Engineer: The target is a LuxR family two-component transcriptional regulator from Taibaiella: MVNILVVDHHPIFRLGLKHLLSQVPEYNVLAEAGNGAEAVDLAKKLSPDLVILDMQLSKLDGIKVTRQILAHSDQVRIIALSNFTMEDQVIDMINAGVKGLLFKSDDNDQILAAVQQVLRNEEYFCKGAVEILVNRFARGNPEVRSLINTSVFSKRELDIIKLICKEKTAREIGAILFISEKTVDFHRKKIIEKMEVKNMIGLVIYAIKNKIVNIYDTL

The starting minibinder is: SDSAEEARRLLRLMIRVARVIFRQMKDSGVSKKEVEKLRKMFQKIVKSGDFKGFDDDSGDKDALSALISALLVFLVVLLQHLKNDRRRR

The two are predicted to dock like this:
Amino acid sequence: MVNILVVDHHPIFRLGLKHLLSQVPEYNVLAEAGNGAEAVDLAKKLSPDLVILDMQLSKLDGIKVTRQILAHSDQVRIIALSNFTMEDQVIDMINAGVKGLLFKSDDNDQILAAVQQVLRNEEYFCKGAVEILVNRFARGNPEVRSLINTSVFSKRELDIIKLICKEKTAREIGAILFISEKTVDFHRKKIIEKMEVKNMIGLVIYAIKNKIVNIYDTL
Amino acid sequence: SDSAEEARRLLRLMIRVARVIFRQMKDSGVSKKEVEKLRKMFQKIVKSGDFKGFDDDSGDKDALSALISALLVFLVVLLQHLKNDRRRR
């Protein structure tokens, strides 16, 4: 029997979580909390095995709730749910000691998978959270960012990206690089696919965000 | 120093993130052969603890920075394998 505390200020969301967790006979929703102060009190009193915690709580934020629960009992496992994707919030949650991290928009199967994995003493971070973390690690290190770009894109692809950001046409790029316009178009399609962007505007934005070009050089 | 401790905390977090990505790759159906190849590369980077302990203030910052850089490049490679990449088709 796994005793679970569900914490969210939204009663309908708590009802949905209880229904989802009831699909597994071993899971027992021991109590519910609508705010952070109540969550800390209940966690101390009832000693749940797992806390599923909304990070957007009134009165006492979810990061402080996490720290206070774990200061009292370091055996409690905490899964954080969040509506936001702000980078600092993700890192702060992990540093506070959560074992699981999902967005509320993640599907029910991911929530159940996270519970199972966290109960095995493993960490579960949803794909969106992982992407935020890796991008944050790369932002503060220009040399590493340059190495990452060369690991994702070939030298030819990087040359083409830079020329696109200088507003060169496929014909002009072909002339500069001594390749056909058709070859340029092939590389452009592959670049767009690798970047997971929709069009050339997305390509240019990606290149600036990832420091492939800097905006002063493109002007 | 505070800078060296911050770098060590970052390194530990990056290792945790790598473990999470490996788990997700196994669950998402990335081939076991590909996962094992990447895991061996990861272990080689981490085992290059030839960077020698992270508790000496004098040279630890340079060694930590090099390890962080190598691991970060590797995390980006792992993340690419996790996404549906048309190059794998």

All structures and binding changes here are computed predictions, not measurements.

The first mutation is L72T, in binder helix 4, where leucine rests against target F137, A138 and V144. Verdict?

Analyst: Beneficial, as predicted, so this becomes the parent sequence. Threonine keeps those contacts, while binder V76 gains target V134 and binder R87 gains target E196. A smaller side chain may let the helix settle better.

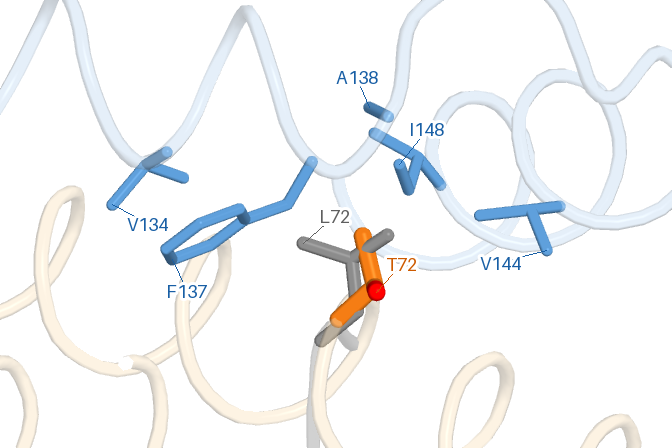
L72T, with the old side chain gray, the new one orange, and target residues including F137, A138 and V144 blue. Dashes in these pictures mark polar contacts in a single prediction; the discussion ignores those that don't recur across predictions.

Engineer: In helix 1, binder L13 touches target I94 and F137. Is the L13F design a stronger binder than the parent sequence?

Analyst: No, it is predicted to be far weaker, with no reliable docking. The ring may be too bulky for the space beside F137.

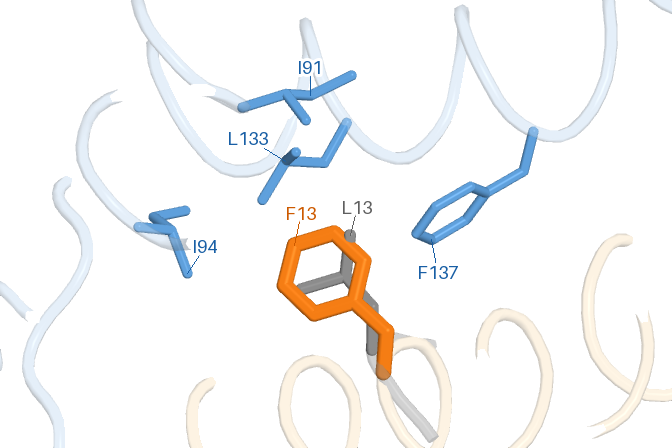
L13F beside target I94, L133 and F137.

Engineer: Binder I21, also in helix 1, meets target V130. Briefly: I21N and binding?

Analyst: Greatly impairs it in the model, leaving no convincing complex. A polar amide probably suits this hydrophobic contact poorly.

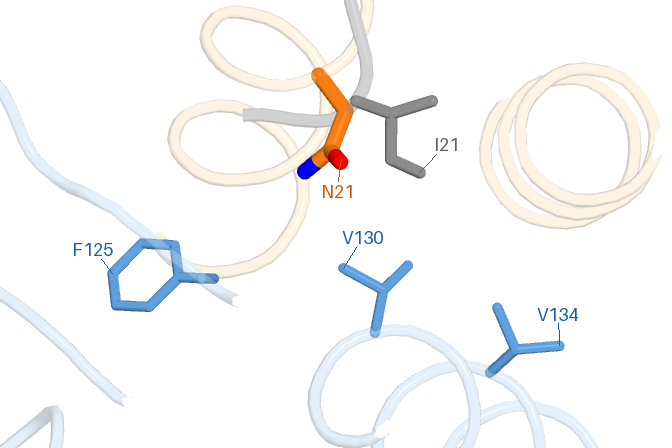
I21N near target F125, V130 and V134.

Engineer: L10R replaces a helix 1 leucine lying against target F137. I need a binder at least as good as the parent sequence. Does this clear that bar?

Analyst: Yes, predicted binding roughly matches, though the mutation isn't kept. Arginine still touches F137, presumably through its hydrocarbon stem, while binder R87 loses its links to target E193 and E196.

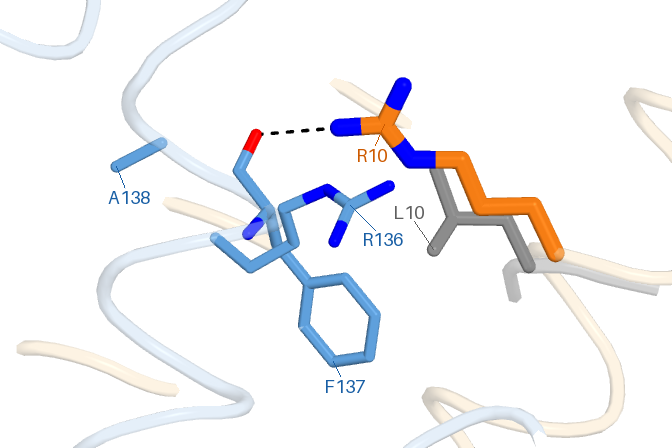
L10R beside target R136, F137 and A138.

Engineer: Binder V20 sits against target E123 and F125. Relative to the parent sequence, is V20L tighter or looser?

Analyst: Much looser, by prediction, and its placement is uncertain. Leucine branches farther from the backbone than valine and may fit poorly here.

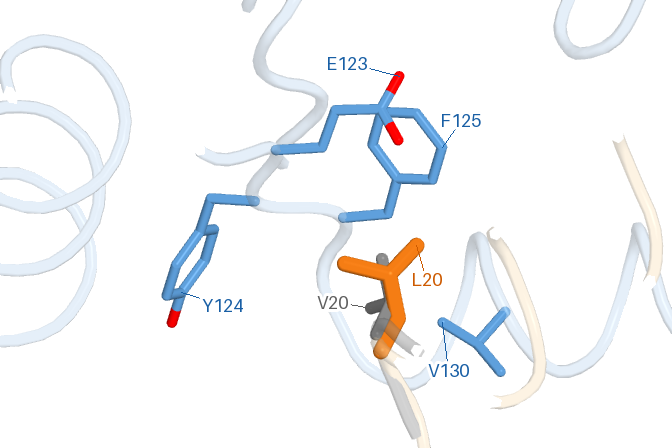
V20L with target E123, Y124, F125 and V130.

Engineer: Binder Q24 hydrogen-bonds to the backbone of target F125, and binder L75 touches target V134 and F137. Verdict on Q24W+L75G?

Analyst: Strongly detrimental in the prediction, with no dependable binding geometry. Tryptophan could crowd the target loop, while glycine removes packing and could destabilize helix 4. Either might be responsible.

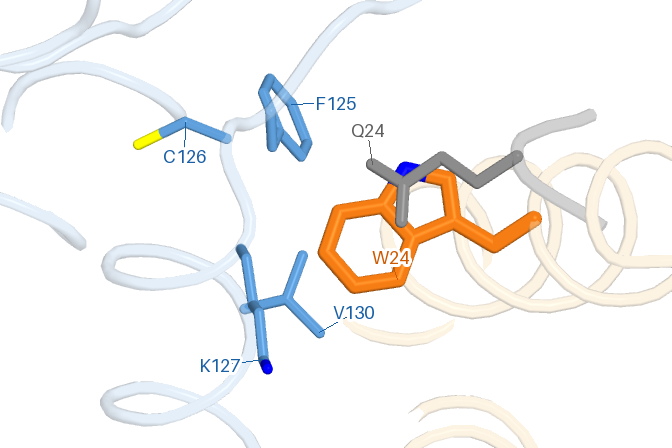
Q24W near target F125, C126 and K127.

Engineer: Q24M alone replaces that same hydrogen-bonding glutamine. Is it a stronger binder than the parent sequence?

Analyst: No, weaker, as modelled. Methionine touches target K127 but loses the hydrogen bond, which may contribute. Helix 4 contacts also shift: binder I68 and L71 take over target F137 from T72 and L75.

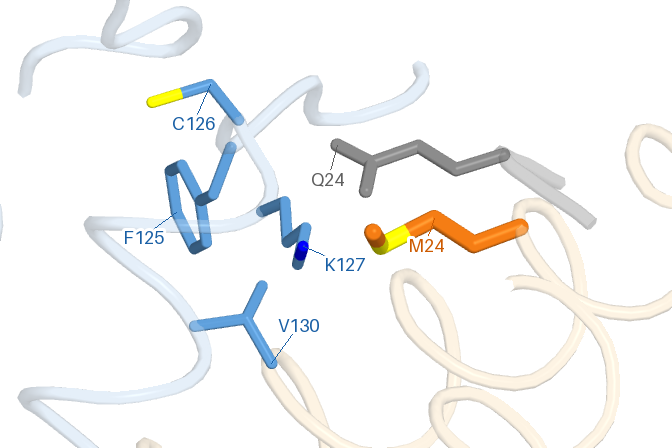
Q24M with target F125, K127 and V130.

Engineer: Binder R23 touches target Q117, forms a salt bridge with E122 and lies near the like-charged R120. Binder Q24 has its backbone bond. Briefly: R23K+Q24K and binding?

Analyst: Essentially no predicted effect, so the parent sequence stays. K23 loses the salt bridge, as does binder R87 with target E196. K24 retains the bond to target F125 and adds contact with C126, so lysine can apparently stand in as the donor.

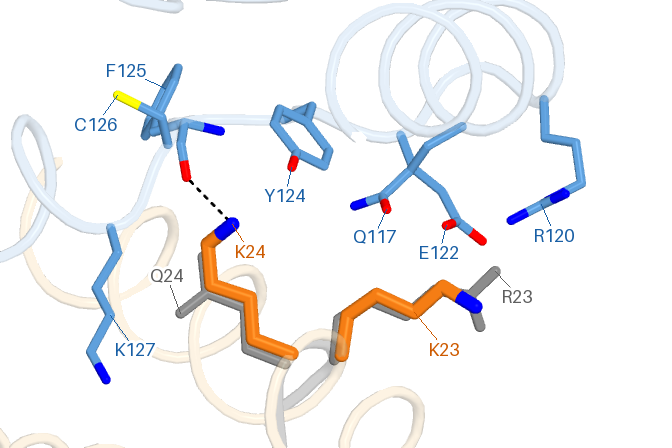
R23K+Q24K among target Q117, R120, E122, F125 and C126.

Engineer: R23L+V77I replaces that salt-bridging arginine and a helix 4 valine that grazes target S151. Is it at least as good as the parent sequence?

Analyst: Yes, about equal in the model, but it isn't carried forward. L23 touches target Q117 and E122, I77 has no lasting partner, and binder R87 loses target E193 and E196. Relieving repulsion from target R120 might offset the lost attractions.

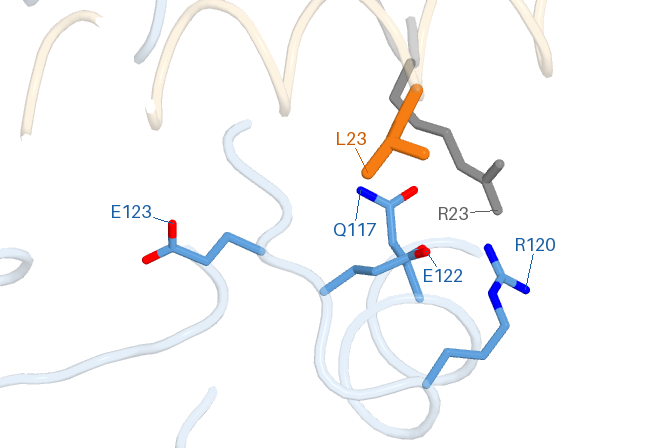
R23L near target Q117, R120 and E122.

Engineer: Binder M41, in helix 2, has no consistent target contact, while V77 brushes target S151 and binder Q80 meets target V152. Is M41E+V77D+Q80F tighter or looser?

Analyst: Tighter, by prediction, and it becomes the parent sequence. F80 lies against V152, neither acid engages the target steadily, and binder R87 loses some contact. Better hydrophobic packing by phenylalanine is plausible, but no design isolates it.

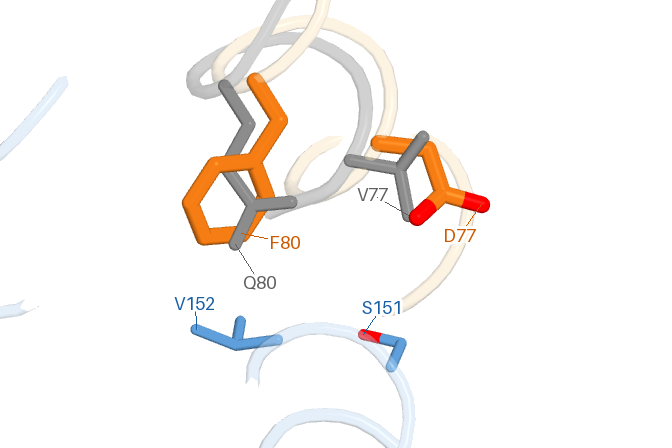
Q80F and V77D with target S151 and V152.

Engineer: In helix 4, binder V73 only skims target V144 and L147. Verdict on V73L?

Analyst: Neutral for predicted binding, so valine stays. Leucine makes fuller contact with both residues, and the contacts don't explain why that brings no gain.

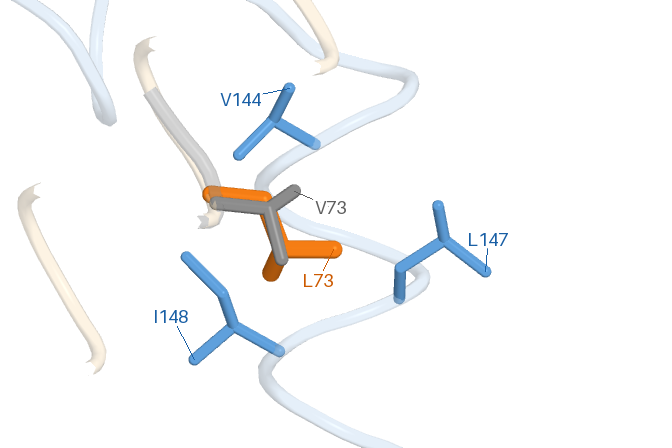
V73L beside target V144, L147 and I148.

Engineer: Binder M14 touches target F137, and binder Q24 now touches target K127 as well as bonding to F125. Is M14Q+Q24L stronger than the parent sequence?

Analyst: Yes, stronger in the model, and both mutations are kept. Q14 still meets F137, while L24 trades its old contacts for target Y124. Binder R23 gains a bond to the target E123 backbone and moves clear of R120, and binder L82 meets target K127. This rearrangement may compensate for the lost bond as Q24M's does not, though neither mutation can take sole credit.

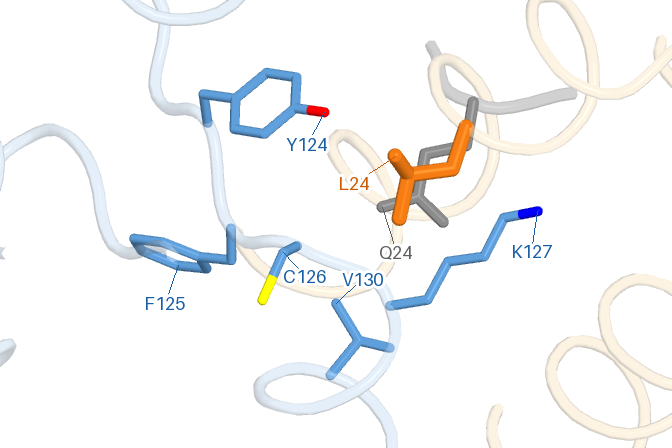
Q24L near target Y124, F125 and K127.

Engineer: Binder R23 now engages target E122 and E123, binder L24 meets target Y124, and binder L79 touches target E131 and V134. Briefly: R23Y+L24Y+L79V and binding?

Analyst: Severely impairs it, by prediction. Y24 bonds to the target F125 backbone and touches Y124, C126 and K127, but binder Y23 makes only glancing contacts and V79 loses target E131. Those losses may outweigh the gains, although the individual effects are unresolved.

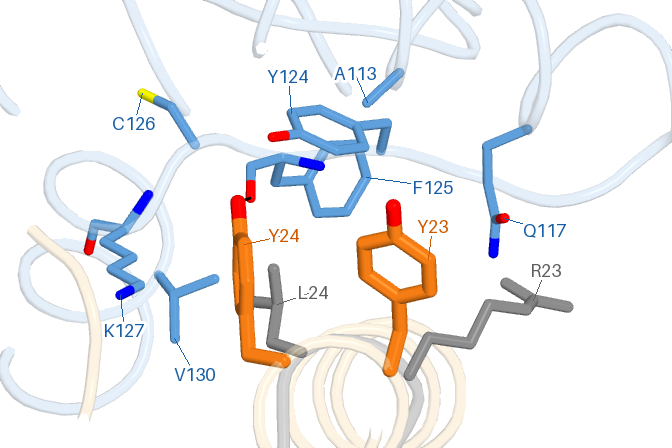
R23Y and L24Y among target Q117, Y124, F125 and K127.

Engineer: L82Q changes the helix 4 leucine resting on target K127. Does it at least match the parent sequence?

Analyst: No, predicted binding falls far short, with no trustworthy complex. Leucine may cover the lysine's hydrocarbon stem or support the binder's fold, but that contact alone hardly explains so large a drop.

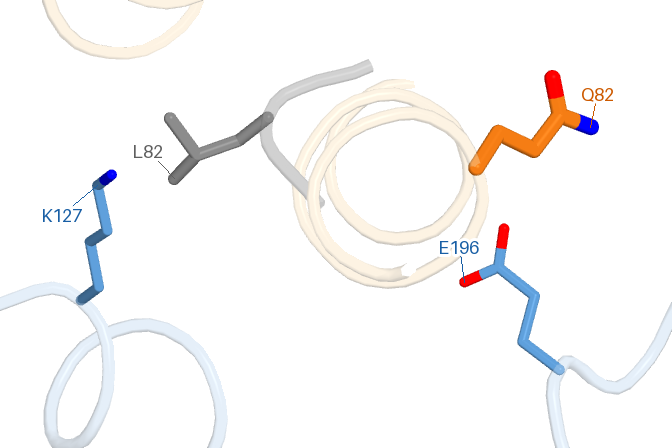
L82Q overlaid on the parent's pose, with target K127 and E196.

Engineer: Binder V17, in helix 1, nestles against target L133 and F137. Is V17D tighter or looser?

Analyst: Far looser, as computed, and the binder finds no clear placement. Burying a carboxylate against hydrophobic side chains is probably too costly.

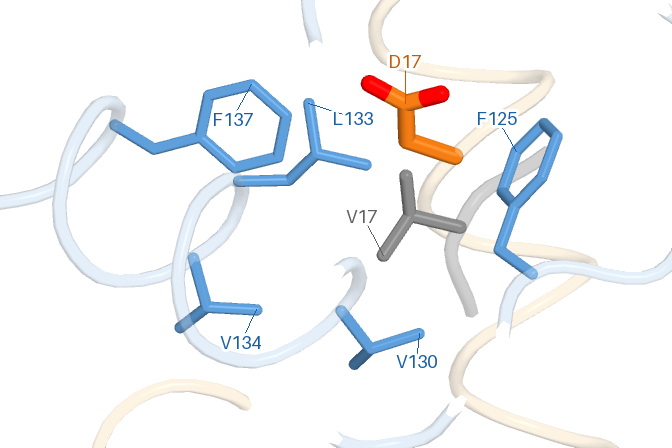
V17D overlaid on the parent's pose, near target L133, V134 and F137.

Engineer: Binder V20 still contacts target E123 and F125. Verdict on V20Q?

Analyst: Beneficial in the prediction, making this the parent sequence. Glutamine hydrogen-bonds to the backbones of target E123 and F125 and touches Y124, F125 and V130. Binder R23 shifts its backbone bond to target F125. The amide seems to satisfy polar groups along this loop, which leucine, tried in an earlier parent, cannot do.

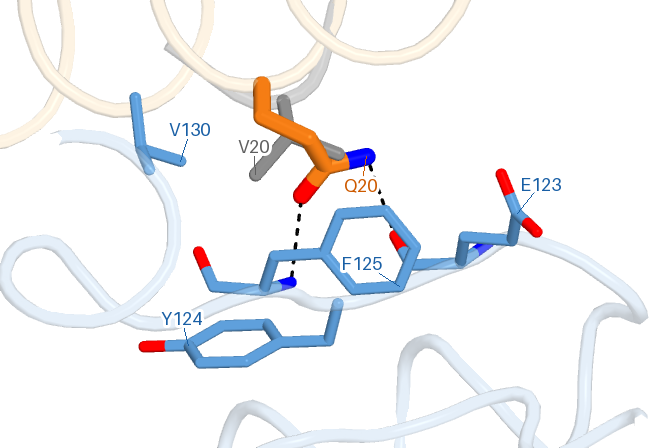
V20Q with target E123, Y124, F125 and V130.

Engineer: Binder L10 touches target F137, binder L67 has no stable target partner, and binder V76 meets target V134 and I148. Is L10E+L67W+V76E stronger than the parent sequence?

Analyst: No, it is predicted to be weaker and is dropped. E10 keeps F137, W67 stays unengaged, and E76 swaps target I148 for A138. Binder K83 loses its salt bridge to target E196. Charge at hydrophobic position 76 is a likely culprit, but is not tested alone.

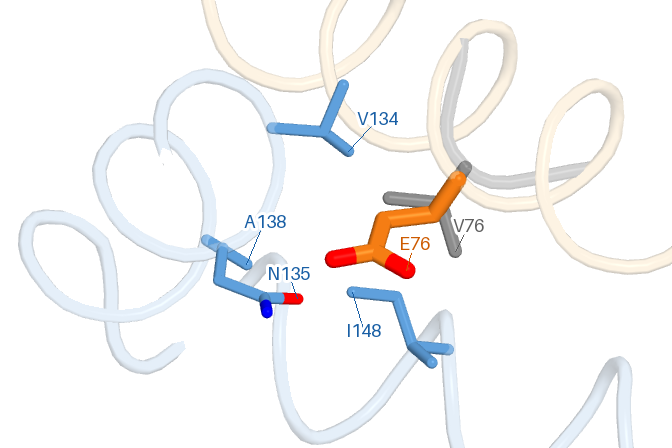
V76E near target V134, A138 and I148.

Engineer: Which design is best overall?

Analyst: The one carrying M14Q+V20Q+Q24L+M41E+L72T+V77D+Q80F. It has a confidently modelled interface and is predicted to bind far better than the start: SDSAEEARRLLRLQIRVARQIFRLMKDSGVSKKEVEKLRKEFQKIVKSGDFKGFDDDSGDKDALSALISALTVFLVDLLFHLKNDRRRR

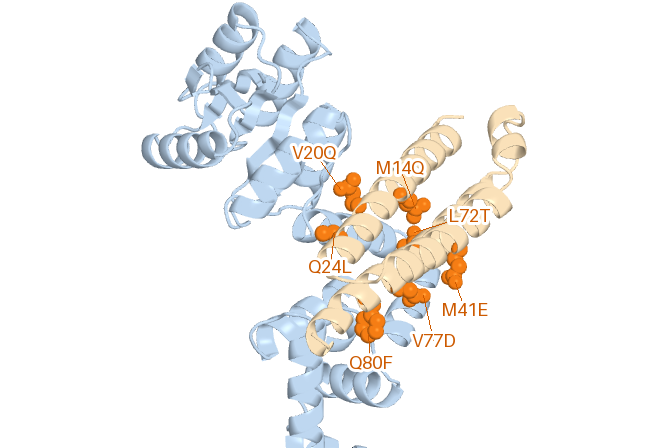
The final complex, with the target pale blue, the binder pale orange and the changed side chains as orange spheres.

Engineer: What does this target want from a binder?

Analyst: The predictions favor hydrophobic packing from helices 1 and 4 over target V130, L133, V134 and F137. Binder L13, V17, I21, L75, V76 and L79 supply aliphatic side chains there, with a small threonine at 72. Along the target's E123 to F125 loop, they favor backbone hydrogen bonds, especially from glutamine at binder position 20, accompanied by R23. Binder R16 and K83 add salt bridges to target E123 and E196, respectively.

Binder L24 and F80 are favored only as parts of combinations, while positions 10 and 73 tolerate arginine and leucine, respectively. The predictions argue against polar replacements at 17, 21 and 82, phenylalanine at 13, leucine at 20, methionine at 24 and, less certainly, an acid at 76.